Interviewer: The target is a bacterial 5-oxoprolinase subunit B family protein: MAVVYDGPDLAEVAGQTGLSEAEVVAAHTATPWRVAFGGFAPGFAYLVGGDPRLRVPRRAEPRTTVPAGSVGLAGEFSGVYPRASPGGWQLIGRTDVVLWDLDREPPALLAAGATVRFVAVPA

The starting binder is a nanobody, numbered sequentially along its chain: QVQLVESGGGLVQAGGSLRLSCAASGSLTNITLMGWYRQAPGKQREVVATSYIGQPPYYADSVKGRFTISRDNDKNTVDLQMNNLKPEDTADYYCRALEPVGYDELEDYWGQGTQVTVSS

Computed backbone of the complex, before any changes:
Amino acid sequence: MAVVYDGPDLAEVAGQTGLSEAEVVAAHTATPWRVAFGGFAPGFAYLVGGDPRLRVPRRAEPRTTVPAGSVGLAGEFSGVYPRASPGGWQLIGRTDVVLWDLDREPPALLAAGATVRFVAVPA
Amino acid sequence: QVQLVESGGGLVQAGGSLRLSCAASGSLTNITLMGWYRQAPGKQREVVATSYIGQPPYYADSVKGRFTISRDNDKNTVDLQMNNLKPEDTADYYCRALEPVGYDELEDYWGQGTQVTVSS
Repeated sequence: MAVVYDGPDLAEVAGQTGLSEAEVVAAHTATPWRVAFGGFAPGFAYLVGGDPRLRVPRRAEPRTTVPAGSVGLAGEFSGVYPRASPGGWQLIGRTDVVLWDLDREPPALLAAGATVRFVAVPA
Repeated sequence: QVQLVESGGGLVQAGGSLRLSCAASGSLTNITLMGWYRQAPGKQREVVATSYIGQPPYYADSVKGRFTISRDNDKNTVDLQMNNLKPEDTADYYCRALEPVGYDELEDYWGQGTQVTVSS
């Protein structure tokens, strides 16, 4: 999955983890993530199996609107917001990949048992 | 509110078997993960096995083929069958549950633990 790592919380995540921003991106992309379960919105999948150094809390104050395609971290999880919604995950990047599309069979891109590898791409 | 209670720990010889059980209080129709974690003295807590709803069970490499997780949604229990036990399996074993509680928020529940000791 191609990701532009220009998320508004990337610097905050770097500070909380003791990593540089480049090291956060390297850690997020170095290993595949697994779909643990779906939830809260159609097409949202909670991803596990990433680098444990990326464990950060949810934001103290959630955003009222997180853009579709936002790539986030919270606790042991990563995930991608399938559409604009409220959310408290720390946003490290964005993707143009469509996570939920009713014209697709199945509609969800990230289904049970799938693995995801993130790839850093330029803006 | 969810409370988790582990049972079935004890002392066992290497090569032996134990079955751990975790009972959850309250209504758990919305629990997305139940699983087992362990912590040996002086080490960090590590995953042993997890049962995510709608997924095959996950096992740590160190326990694959020896341990089996099973979940009973009617009884709100998760069990861990541990076979061919080794001294390195000696640890406190903890049950965990995750419950969706909002938009992207999960509530994390842990039991108090049950001790497993495997003698050589």

Designer: All structures and binding effects here are computed predictions, with no experimental measurement behind them.

Interviewer: Where does p.Tyr58Glu stand relative to the starting binder?

Designer: Ahead in predicted binding. In CDR2, Tyr58 rests against target Arg34, whereas glutamate forms a salt bridge with it. Pairing the charges probably helps, though contacts also shift elsewhere. This becomes the template, the best design so far, on which the next round builds.

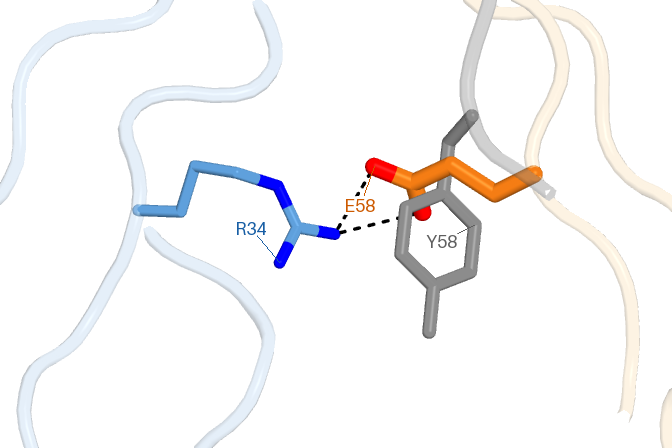
The p.Tyr58Glu replacement beside target Arg34, with the old side chain gray, the new one orange and the target blue. In every panel, a dashed line is a polar contact in that particular model; the description keeps to bonds found in a majority of the models.

Interviewer: Does p.Thr32Val make it a weaker binder?

Designer: No, a stronger one is predicted, and the template takes it up. Both versions of this CDR1 residue touch target Phe37. Valine trades a hydroxyl for a methyl at similar size, which plausibly suits the nonpolar ring. Binder Tyr52 also gains a hydrogen bond to target Glu76.

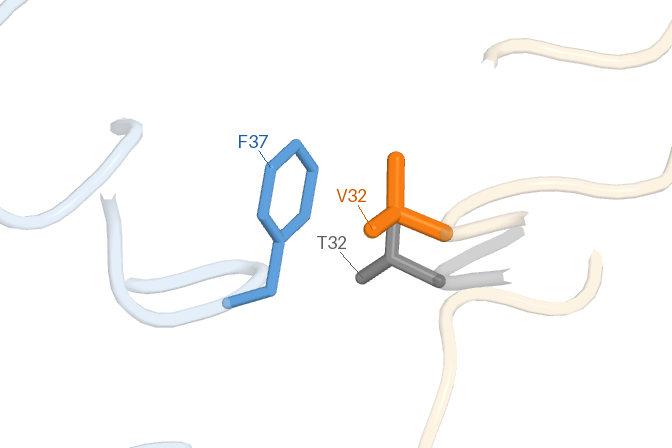
The p.Thr32Val replacement with target Phe37.

Interviewer: Is p.Arg96Gln + p.Tyr103Asp worth synthesizing for tighter binding?

Designer: No, it is expected to bind far worse, so the template stays. In CDR3, neutral Gln96 loses arginine's salt bridge to target Glu76. Binder Asp103 keeps tyrosine's contact with target Phe40 but not Pro86. The lost charge pair is a likely cost, though the two effects cannot be separated.

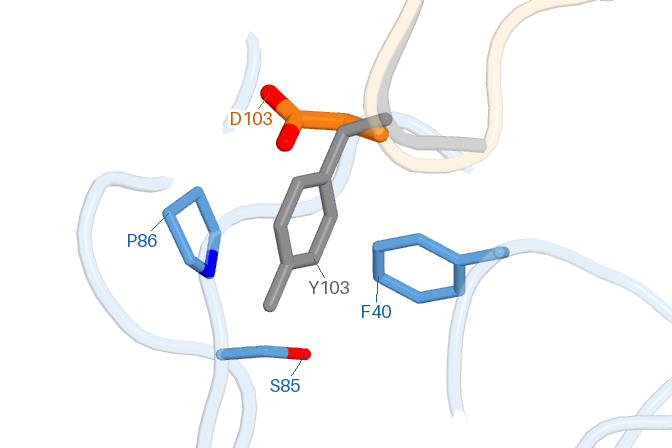
The p.Tyr103Asp replacement with target Phe40, Ser85 and Pro86.

Interviewer: With p.Arg96Lys + p.Leu98His + p.Asp104Tyr, would the complex be more or less stable?

Designer: Far less stable, by prediction, and none is kept. In the template, Arg96 pairs with target Glu76, Leu98 touches target Phe77, and Asp104 makes a salt bridge to target Arg58 and hydrogen bonds to target Tyr81, Gly88 and Trp89. The variant cannot be placed reliably, so which of these fail is unknown.

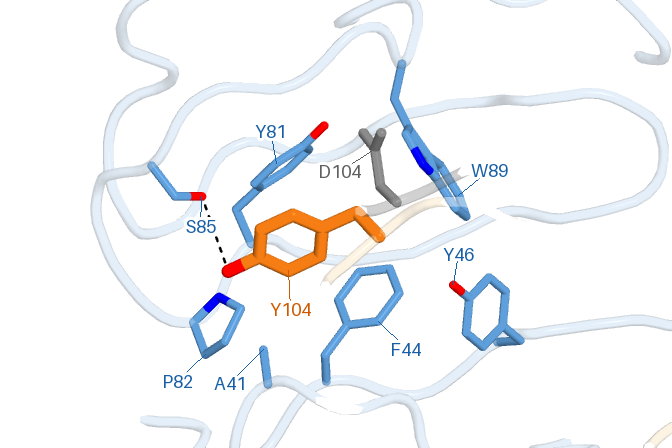
The p.Asp104Tyr replacement with target residues including Tyr46, Tyr81 and Trp89.

Interviewer: Where does p.Gln55Leu + p.Glu105Tyr + p.Leu106Pro stand against the template?

Designer: Ahead in modelled binding, so all three carry forward. Binder Leu55 gives up glutamine's hydrogen bonds to the target backbone and lies against target Arg34 and Ala36. Binder Tyr105 loses glutamate's salt bridge to target Arg58 but still touches it, and reaches target Ala74, Gly75 and Phe77. Binder Pro106 keeps leucine's contacts with target Tyr46 and Phe77, though not Phe37. Binder Gly54 also gains a backbone hydrogen bond with target Ala36. Broader packing and a stiffer loop may outweigh the lost polar bonds, but no single replacement can take the credit.

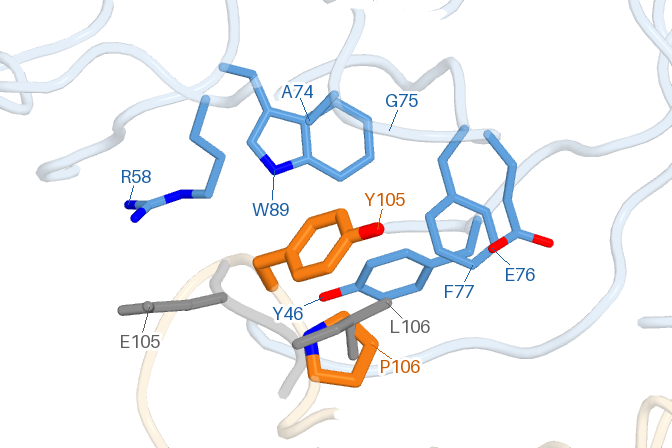
The p.Glu105Tyr + p.Leu106Pro replacements with target residues including Tyr46, Arg58 and Phe77.

Interviewer: Does p.Tyr103Thr + p.Pro106Val weaken binding?

Designer: No, predicted binding is about unchanged, and the template stays. Binder residue 103 only grazes target Phe40 and Tyr46 either way. Binder Val106 touches target Phe37 instead of Phe77, while binder Tyr105 loses target Ala74, Gly75 and Phe77. The contacts do not explain why those losses cost so little.

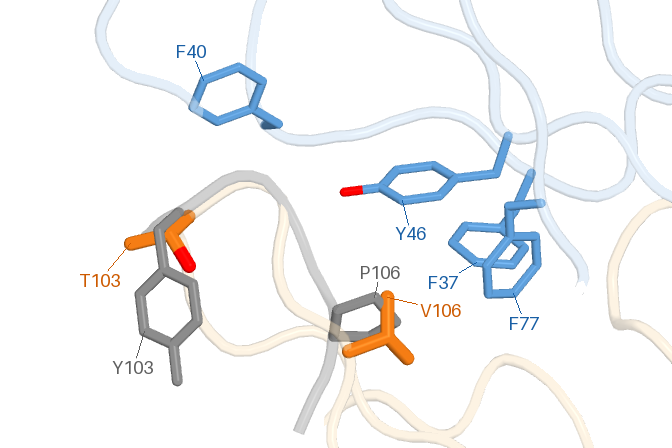
The p.Tyr103Thr + p.Pro106Val replacements with target Phe37, Phe40, Tyr46 and Phe77.

Interviewer: Is p.Tyr52Leu worth making for a tighter complex?

Designer: No, computed binding is far worse, so Tyr52 remains. This CDR2 tyrosine sits against target Ala36, Phe37, Val48 and Phe77 and hydrogen-bonds to target Glu76. The variant has no dependable arrangement on the target, but leucine presumably cannot stand in for both a broad ring and a hydroxyl.

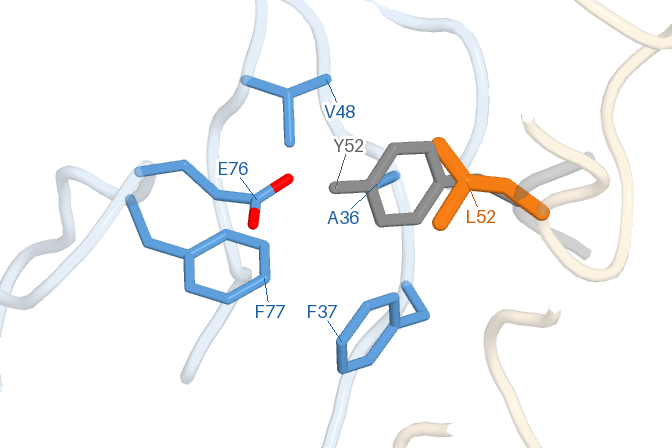
The p.Tyr52Leu replacement with target Ala36, Phe37, Val48, Glu76 and Phe77.

Interviewer: Would p.Pro100Leu + p.Tyr103Ser make the complex more or less stable?

Designer: More stable in the prediction, and both join the template. In CDR3, Pro100 has no lasting contact, whereas leucine reaches target Phe37, Gly39 and Tyr46. Binder Ser103 stays as marginal as the tyrosine, and binder Pro106 loses target Tyr46. Leucine covering the aromatic patch is the likelier explanation, although this round does not isolate it.

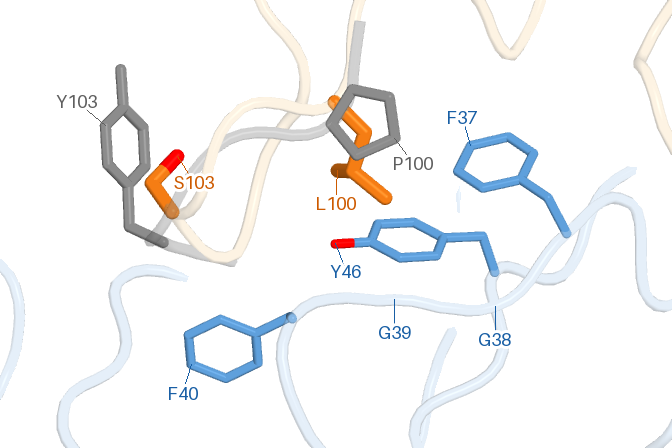
The p.Pro100Leu + p.Tyr103Ser replacements with target Phe37, Gly38, Gly39, Phe40 and Tyr46.

Interviewer: How does p.Pro106Met compare with that template?

Designer: It falls far behind in predicted binding and is dropped. Methionine keeps proline's contacts with target Phe37 and Phe77 and adds Tyr46. However, binder Leu100 loses target Phe37, binder Leu55 loses target Arg34, and binder Asp104 loses target Phe40 while gaining other contacts. A long, flexible residue here may unsettle the surrounding fit.

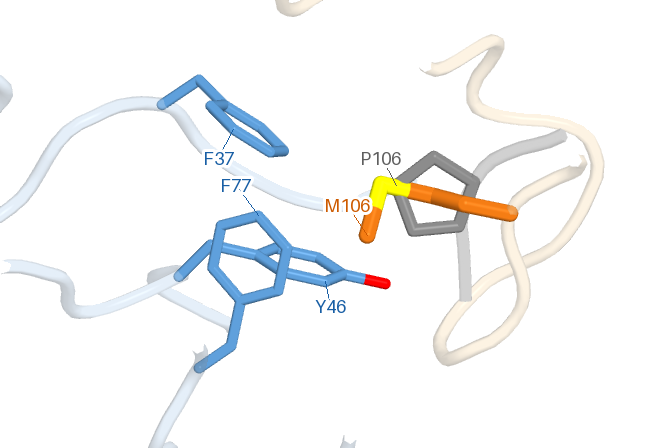
The p.Pro106Met replacement with target Phe37, Tyr46 and Phe77.

Interviewer: Does p.Asp104Phe give a weaker binder?

Designer: Yes, weaker by prediction, so aspartate stays. Phenylalanine touches more of the target, adding Ala41, Phe44 and Ser85, but forfeits the salt bridge to target Arg58 and the hydrogen bonds to target Tyr81, Gly88 and Trp89. Extra packing apparently cannot repay the loss of that polar network.

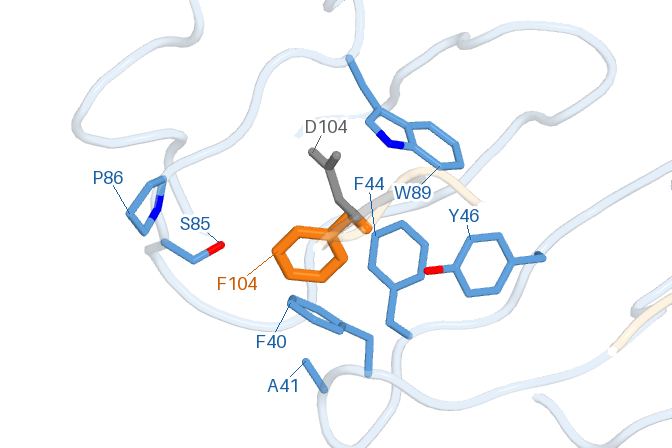
The p.Asp104Phe replacement with target residues including Phe40, Phe44 and Trp89.

Interviewer: Is p.Thr29Ser + p.Val101Ile worth synthesizing to gain affinity?

Designer: Probably not; predicted binding looks unchanged, and neither is adopted. Binder positions 29 in CDR1 and 101 in CDR3 make no persistent target contact before or after.

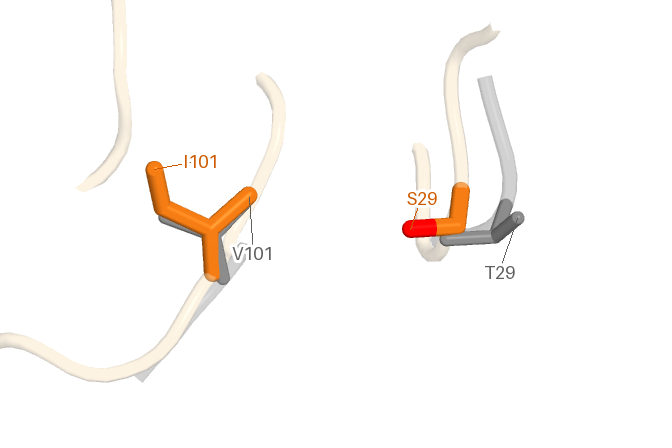
The p.Thr29Ser + p.Val101Ile replacements, with no target residue close enough to draw.

Interviewer: Would p.Ile31Val leave the complex more or less stable?

Designer: About equally stable, as modelled, so the template holds. Neither side chain at this CDR1 position steadily engages the target, so trimming a carbon probably matters little.

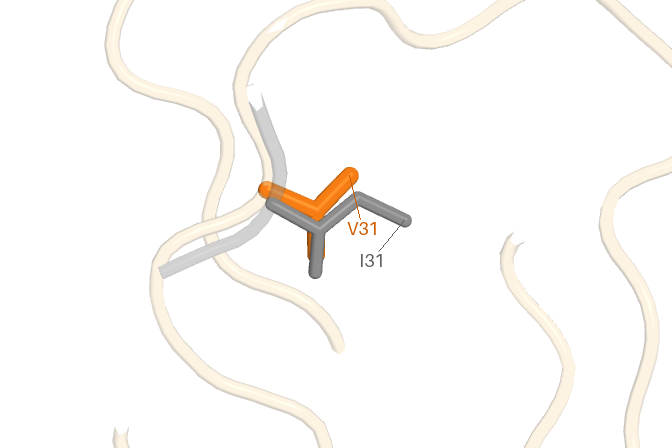
The p.Ile31Val replacement, with no target residue near enough to show.

Interviewer: Where does p.Leu55Tyr + p.Asp104His stand?

Designer: Far behind the template in expected binding, and it is set aside. No trustworthy binding geometry emerges. Histidine lacks the negative charge that pairs binder Asp104 with target Arg58, and tyrosine may fit poorly where binder Leu55 meets target Arg34 and Ala36. Either could contribute.

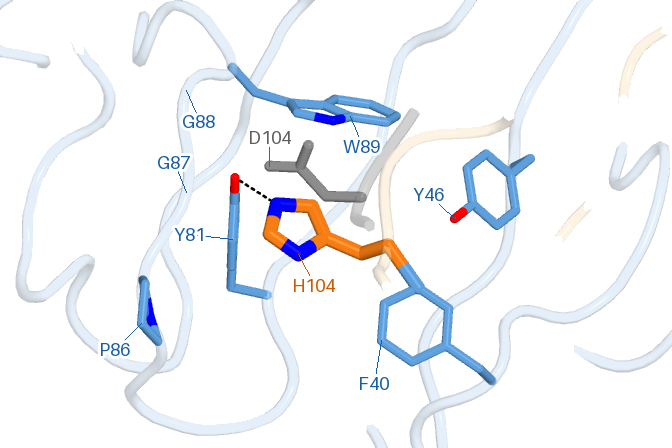
The p.Asp104His replacement with target residues including Tyr81, Gly88 and Trp89.

Interviewer: Does p.Glu58Asp + p.Leu98Phe + p.Tyr105Gly weaken the binder?

Designer: Yes, it is predicted to be far weaker, and none carries forward. Binder Asp58 preserves the salt bridge to target Arg34, and binder Phe98 extends from target Phe77 to Phe37 and Tyr46. But binder Gly105 loses tyrosine's contacts with target Arg58, Ala74, Gly75, Phe77 and Trp89, and binder Tyr52 parts from target Phe37, Glu76 and Phe77. The missing ring, crowding by the new one, or both may be responsible.

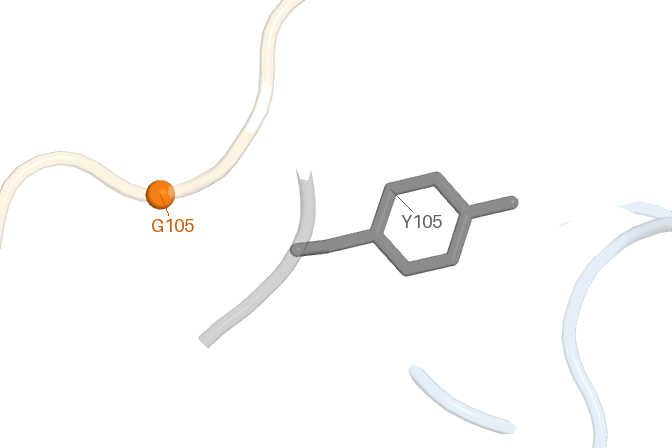
The p.Tyr105Gly replacement, with the old binder laid onto the new pose and no target residue close enough to draw.

Interviewer: Is p.Val101Ile alone worth making for tighter binding?

Designer: Probably not; computed binding is about the same, so valine stays. The slightly larger side chain again finds no steady partner on the target.

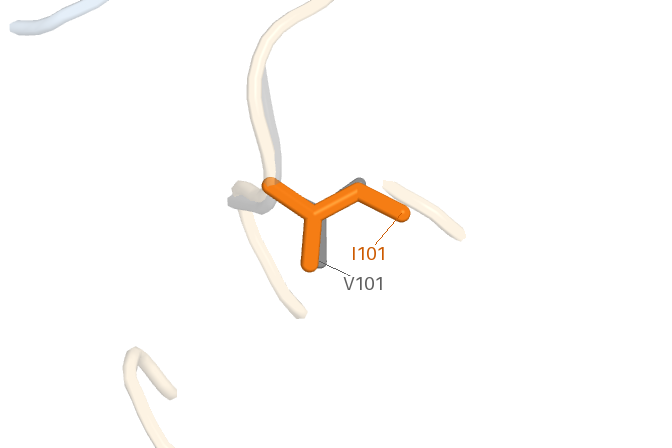
The p.Val101Ile replacement, with no target residue within drawing range.

Interviewer: If p.Val32Trp went in, would the complex be more or less stable?

Designer: Far less stable, the prediction says, and valine is retained. Binder Val32 sits against target Phe37, while the variant's placement is uncertain. Since threonine and valine both fit here, tryptophan is probably too bulky.

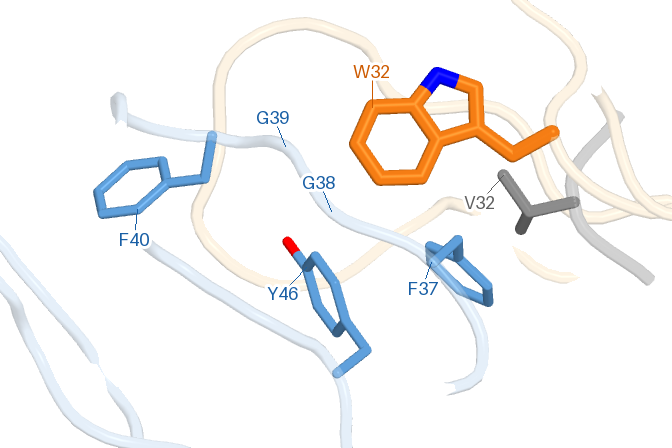
The p.Val32Trp replacement with target Phe37, Gly38, Gly39, Phe40 and Tyr46.

Interviewer: Where does p.Tyr52Val + p.Gly54Tyr stand relative to the template?

Designer: Far behind in predicted binding, so neither is kept. Binder Val52 still touches target Ala36 and Phe37 but loses Val48, Phe77 and the hydrogen bond to Glu76. Binder Tyr54 merely brushes target Ala36, without glycine's backbone hydrogen bond, and binder Leu55 loses target Arg34. Both replacements plausibly loosen CDR2's fit.

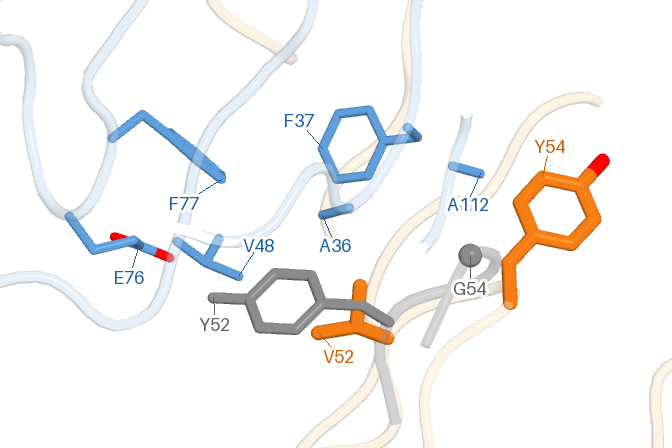
The p.Tyr52Val + p.Gly54Tyr replacements with target residues including Ala36, Phe37 and Glu76.

Interviewer: Which design is best overall?

Designer: The one carrying p.Thr32Val + p.Gln55Leu + p.Tyr58Glu + p.Pro100Leu + p.Tyr103Ser + p.Glu105Tyr + p.Leu106Pro. It is predicted to bind far better than the start, with a confidently modelled interface. Its sequence is: QVQLVESGGGLVQAGGSLRLSCAASGSLTNIVLMGWYRQAPGKQREVVATSYIGLPPEYADSVKGRFTISRDNDKNTVDLQMNNLKPEDTADYYCRALELVGSDYPEDYWGQGTQVTVSS

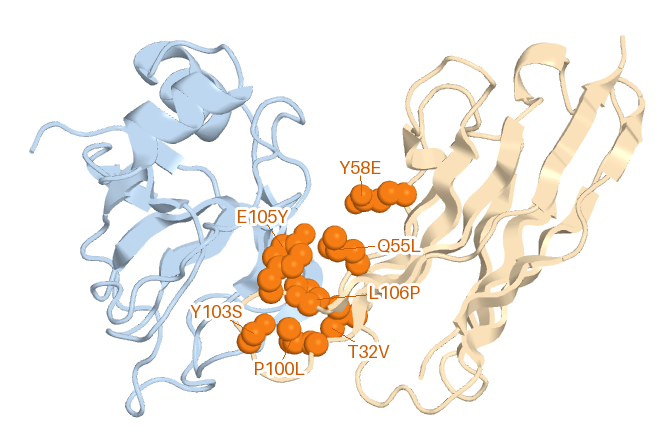
The whole final complex, with the target pale blue, the binder pale orange and side chains that differ from the start as orange spheres.

Interviewer: What does this target want from a binder?

Designer: The predictions favor well-fitted nonpolar cover over target Phe37, Tyr46 and Phe77. The binder supplies it with a small Val32, an aromatic Tyr52, aliphatic Leu98 and Leu100, and a compact Pro106. Its Leu55 and Tyr105 extend the packing, and its Gly54 bonds to the target backbone.

Around that patch, they favor complementary charges: binder Glu58 for target Arg34, binder Arg96 for target Glu76, and binder Asp104, with its hydrogen bonds, for target Arg58. Support for several of these positions comes only from contacts and combined replacements.

They argue against great bulk at binder position 32, smaller aliphatic residues at 52, rings in place of Asp104, and methionine at 106. Conservative replacements at binder positions 29, 31 and 101 are expected to change little.